# Substitutions in a minibinder against a Ruminococcus Spo0A C-terminal domain protein

Target sequence: MKKSIEKRTRILLLALGITPNLIGYGYSASAICKLIEQRKARKKVSYCKLYEEVGKEFFSNGNRVERAIRNAIANTLPRNKVLWENILNFKCSGKLTVSEFLSLCAEKLLMSDE

Starting binder sequence: GRAAGRSSRSRADDLLIIAAAIAAAINFARRNERRRRRRDRDEYRDRDDDDDDDEYEDVSIEEYQEIMSDLIDFVEEIMRRR

The target was a sporulation initiation factor Spo0A C-terminal domain-containing protein from Ruminococcus. Its site comprised a hydrophobic helical surface (I11, L14, A15, L83, I87), a loop (G17 to L22) leading into I23, and polar residues including K7, R10, N75 and K108. The 82-residue binder engaged it through two helices and the loop between them.

All structures and binding effects described here were computed, and none was measured. Each candidate was made from, and compared with, the best design so far, termed the incumbent. Substitutions always refer to the binder.

## Helix 1 and the connecting loop

N32E+V59L came out behind the starting design in the prediction. Binder V59 had rested against target P20 and N21, whereas N32 had no stable partner. The candidate could not be placed reliably, leaving the cause unresolved.

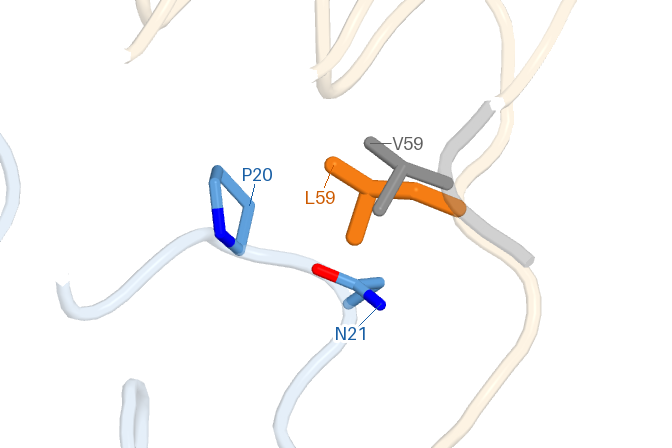
V59L beside target P20 and N21, with the old side chain gray, the new one orange and target residues blue. Throughout, dashed lines are the polar contacts of just the one model drawn; some don't hold up in repeat predictions, and the text doesn't count them.

A20S+A21M was predicted to be severely damaging. Binder A20 had lain against target A15 and L83, and A21 against target L14 and A15. No dependable binding geometry emerged; serine may have been too polar for this surface, or methionine too large.

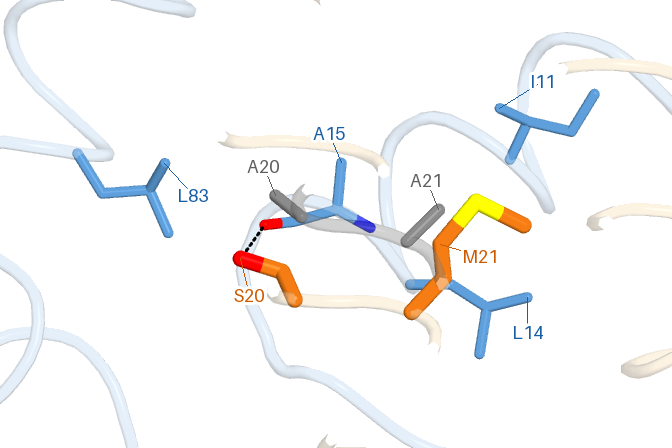
A21M and A20S with target I11, L14, A15 and L83.

The calculation strongly disfavored A21R+Y56E, and its placement was uncertain. Arginine put bulk and charge where alanine had met target L14 and A15, while glutamate removed the ring that had covered target N21 and L22. Either change could have been responsible.

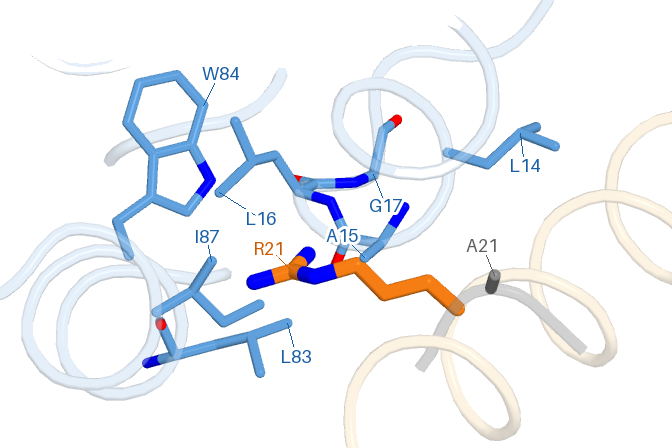
A21R, laid onto the earlier design's pose, with target L14, A15, L83, I87 and nearby residues.

L16V+F28H also fell far behind in the prediction. Valine shortened a side chain that had reached target L83 and I87, and histidine made the ring facing target T19 and N21 more polar. Without a trustworthy arrangement of the complex, lost hydrophobic contact remained a conjecture.

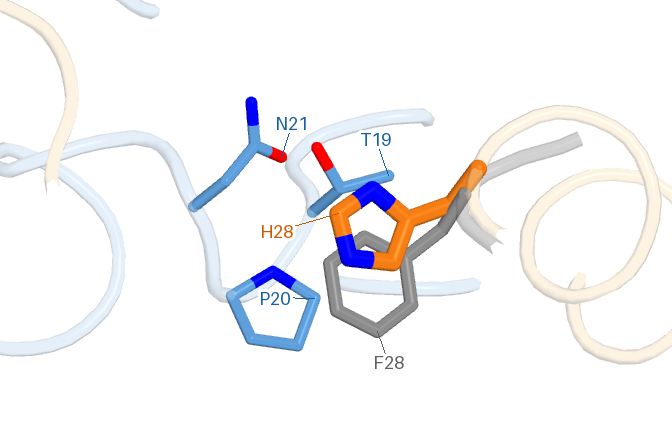
F28H with target T19, P20 and N21.

For A20V+A21F, the predicted effect was strongly negative. Both alanines facing target A15 were enlarged, and the binder again lacked a credible position. Methionine, arginine and phenylalanine at binder position 21 had all accompanied large setbacks, suggesting little room there, although none was tested alone.

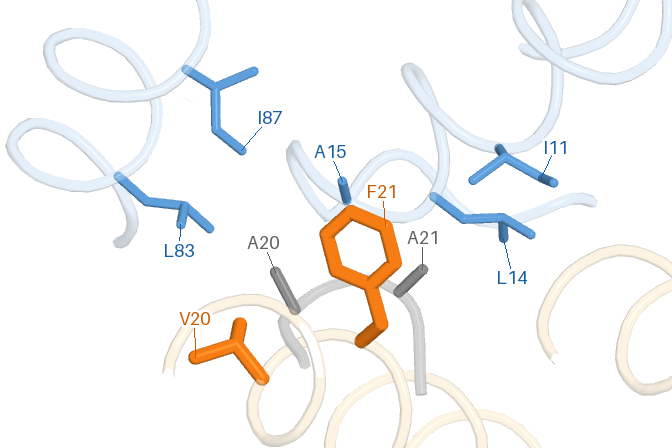
A21F and A20V with target I11, L14, A15, L83 and I87.

## The target loop and its flanking helices

E57R+I67M came out far ahead in the prediction and became the incumbent. Binder R57 kept the main-chain hydrogen bond to target N21 and the contact with I23, while also leaning against N21 and hydrogen bonding to the P20 backbone. Binder M67 reached target L14 as well as P20, which isoleucine had already touched. Together, the longer side chains plausibly held the target loop more securely.

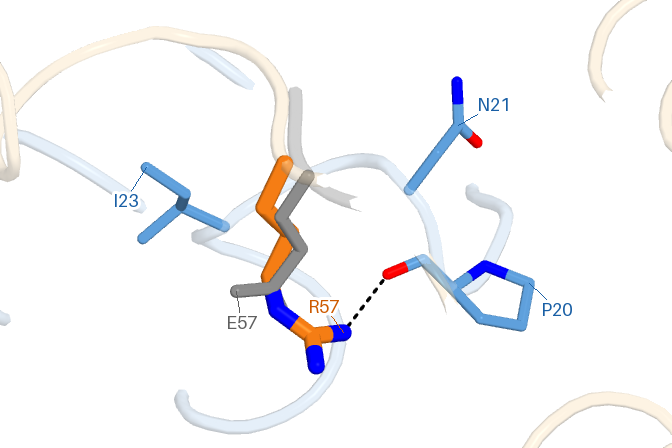
E57R with target P20, N21 and I23.

R31D+D73P was disfavored by the calculation. Binder D31 removed a positive charge near target R79 but formed no lasting contact, and P73 lost the salt bridge to target K7. Proline, which lacks a backbone amide hydrogen, may also have disturbed helix 2.

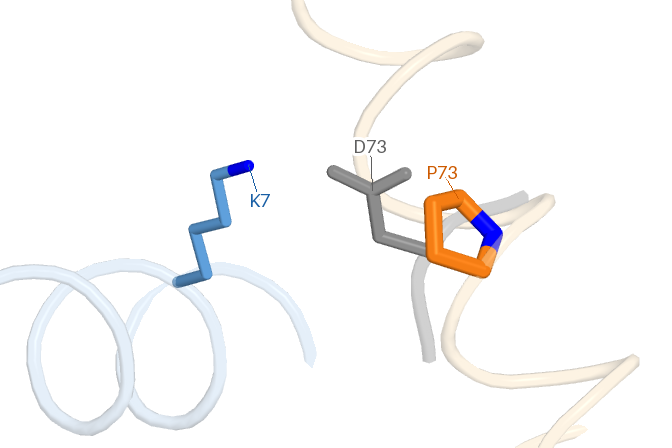
D73P with target K7.

F28Y+E55R was predicted to be tolerated, leaving the incumbent in place. Binder Y28 retained target T19 and N21 but lost P20; R55 kept its backbone hydrogen bond to target I23 but lost N71. New contacts from binder A24 to target L14 and binder Y56 to target N75 may have compensated.

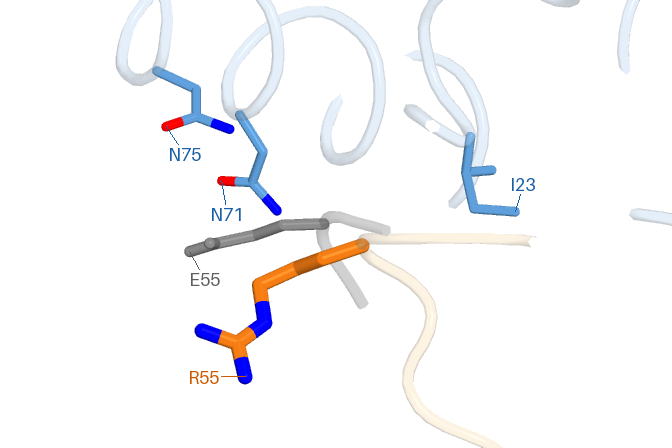
E55R with target I23, N71 and N75.

A20I+R31Y made no appreciable difference in the prediction and was set aside. Binder I20 met target A15 and L83, as alanine had, while Y31 relieved the like-charge pairing with target R79 and only grazed N21. Contacts from binder L16 to target I87 and binder L71 to target I11 disappeared.

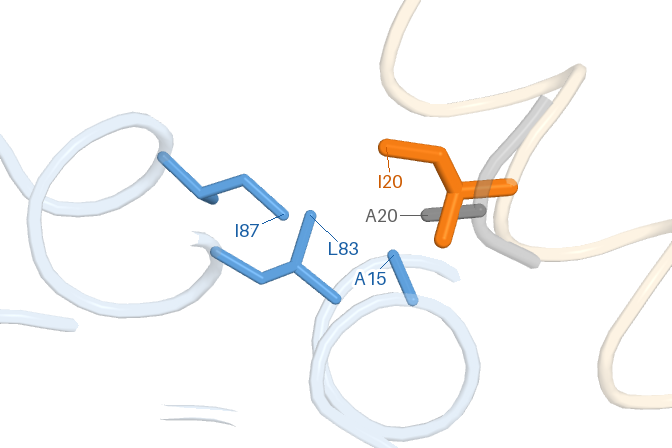
A20I with target A15, L83 and I87.

A20I+D53E likewise came out level in the prediction and was not retained. Binder E53 gave up a salt bridge to target R64 and merely brushed I23, while binder I18 gained contact with target I11. I20 again kept its partners, and the same L16 and L71 contacts vanished, suggesting that the binder accommodated isoleucine by shifting slightly.

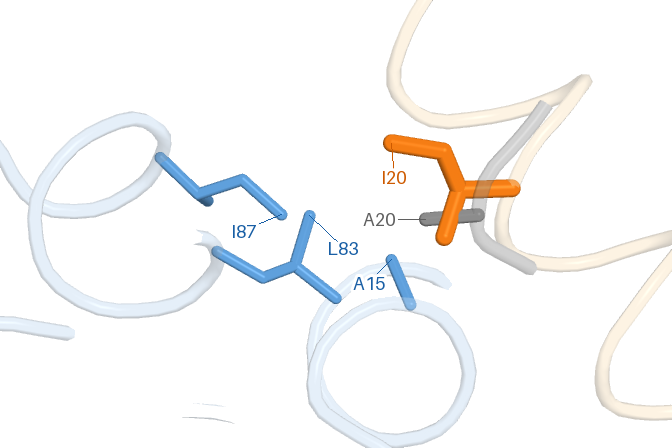
A20I beside target A15, L83 and I87.

E55Q+M68F was predicted to be advantageous and was carried forward. Binder Q55 preserved the backbone bond to target I23 and the contact with N71, and both Q55 and Y56 gained hydrogen bonds to target N75. Binder position 68 had no persistent target contact before or after. The glutamine amide, able to donate and accept hydrogen bonds, offered an explanation, but an internal effect of F68 could not be excluded.

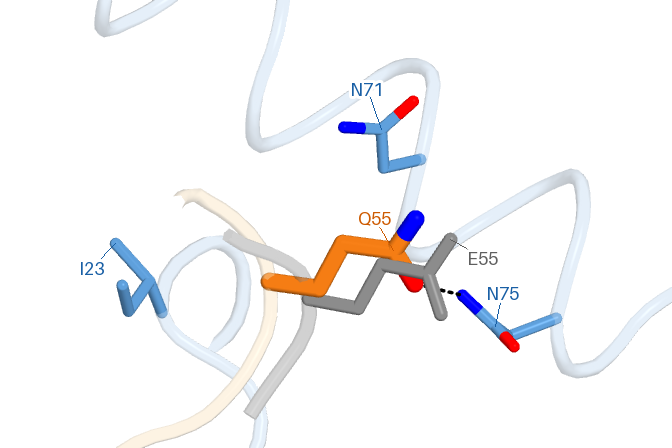
E55Q with target I23, N71 and N75.

## The charged margins and the surfaces around the target loop

The predicted effect of G1N+D73E was neutral, and the incumbent stood. Binder position 1 remained unengaged. E73 preserved the salt bridge to target K7 and also lay against that lysine, consistent with either acidic side chain serving here.

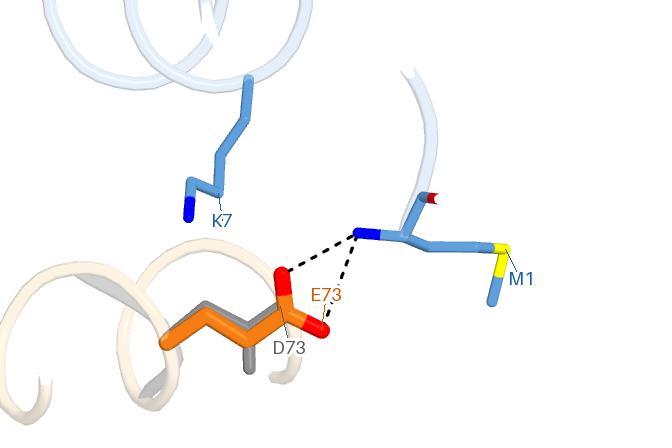
D73E with target M1 and K7.

R9E+A24V was neither favored nor disfavored by the calculation and was dropped. Binder position 9 had no regular partner with either charge. V24 settled against target L14 and G17, which alanine had only skimmed, but the closer contact brought no evident gain.

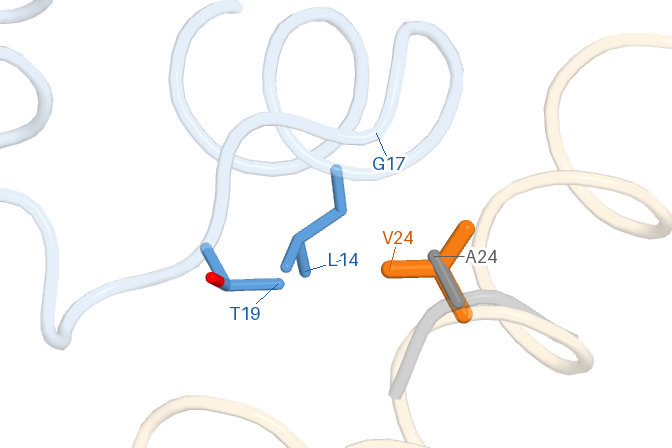
A24V with target L14, G17 and T19.

F28M+V59N was predicted to be tolerated but did not displace the incumbent. Binder M28 covered target T19, P20 and N21 as phenylalanine had, so a ring appeared dispensable. N59 kept valine's contacts with target P20 and N21 and hydrogen bonded to their backbone, perhaps offsetting the cost of burying an amide. Binder L71 also reached target L14.

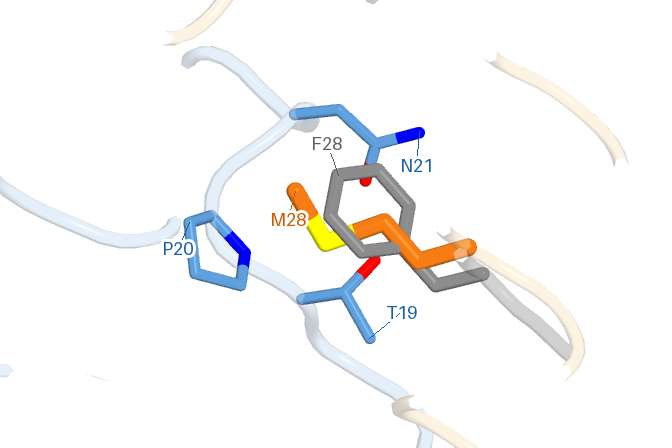
F28M with target T19, P20 and N21.

D54E+Y56I finished about even in the prediction and was not adopted. Binder E54 lost the salt bridges to target R64 and R67, while I56 lost the hydrogen bond to target N75 and most contact with N21 and L22. Binder R81 also approached the similarly charged target R8. The contacts did not explain why this cost so little.

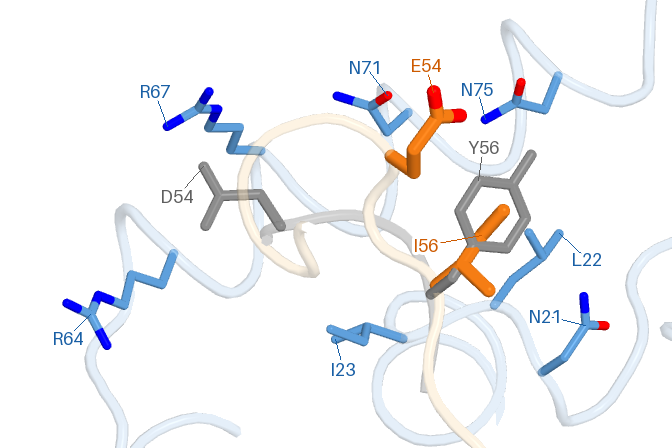
Y56I and D54E with target N21, L22, I23, R64, R67, N71 and N75.

D13W+D73Y was predicted to be damaging. Binder W13 still touched target K108, and Y73 touched target S4 and K7, but both salt bridges were gone. Aromatic contact seemed a poor replacement for charge pairing, even though binder D70 formed a new bridge to target K7.

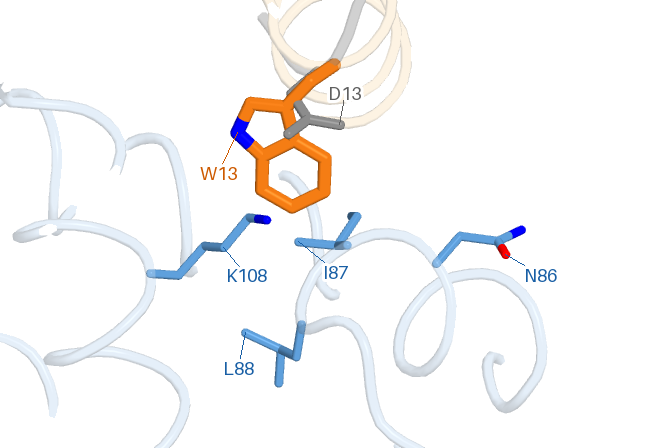
D13W with target N86, I87, L88 and K108.

The calculation favored F28L+E66L, which became the incumbent. Binder L28 kept target P20 and N21 but released T19, and L66 exchanged a salt bridge with target R10 for nonpolar contact with it. Binder R81 moved near target R8. Leucine might have suited the aliphatic part of R10 or stabilized the binder helices, but the contacts alone did not account for the gain.

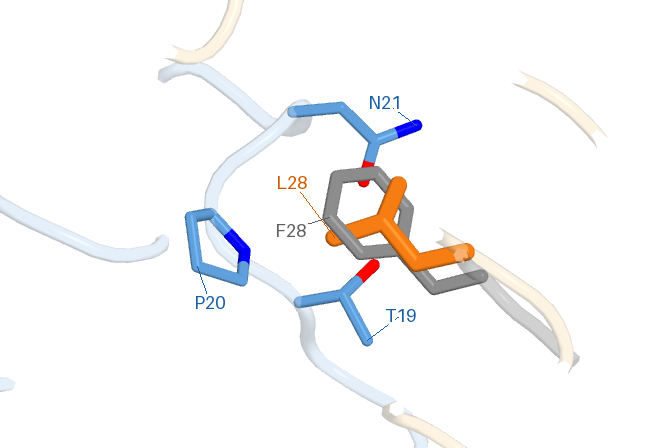
F28L with target T19, P20 and N21.

V59F+D70I came out far behind in the prediction. Binder F59 retained target P20 but lost N21; I70 touched target K7 and I11 but forfeited the salt bridge to R10. Binder L28, Q55 and R57 lost their respective contacts with target P20, N75 and I23. The bulky ring may have displaced the binder loop, although its effect was inseparable from that of the lost charge.

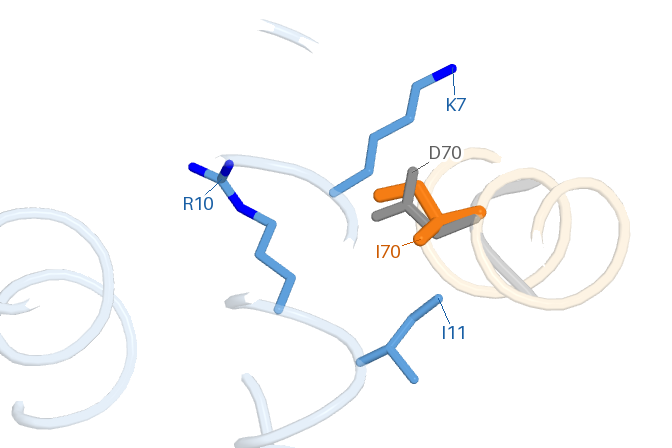
D70I with target K7, R10 and I11.

## The interface as a whole

The best design carried F28L+E55Q+E57R+E66L+I67M+M68F. It came out far ahead of the starting design in the prediction, with a confidently modelled interface.

Final binder sequence: GRAAGRSSRSRADDLLIIAAAIAAAINLARRNERRRRRRDRDEYRDRDDDDDDDQYRDVSIEEYQLMFSDLIDFVEEIMRRR

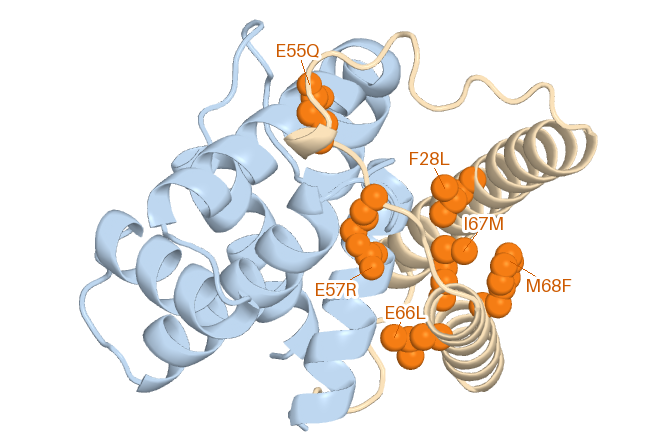
The final complex, with the target pale blue, the binder pale orange and side chains differing from the start as orange spheres.

The predictions favored a hydrophobic face on binder helix 1 (L16, I17, A20, A21) against target L14, A15, L83 and I87, with alanine at position 21 and more latitude at 20. Around target P20 and N21, they favored binder R57 together with M67, a largely hydrophobic residue such as leucine at 28, and a compact valine or asparagine at 59. Binder positions 55 and 57 supplied backbone hydrogen bonds to target I23 and N21, supplemented by bonds from binder Q55 and Y56 to target N75.

At the margins, the preferred design kept acidic binder residues at 13, 70, 73 and 77, opposite target K108, R10, K7 and R8, whereas salt bridges from binder positions 53, 54 and 66 appeared expendable. Because substitutions came in pairs, individual preferences remained inferences. On that basis, the predictions argued against bulk at binder positions 21 and 59, proline within helix 2, and removal of the negative charges at 13, 70 and 73.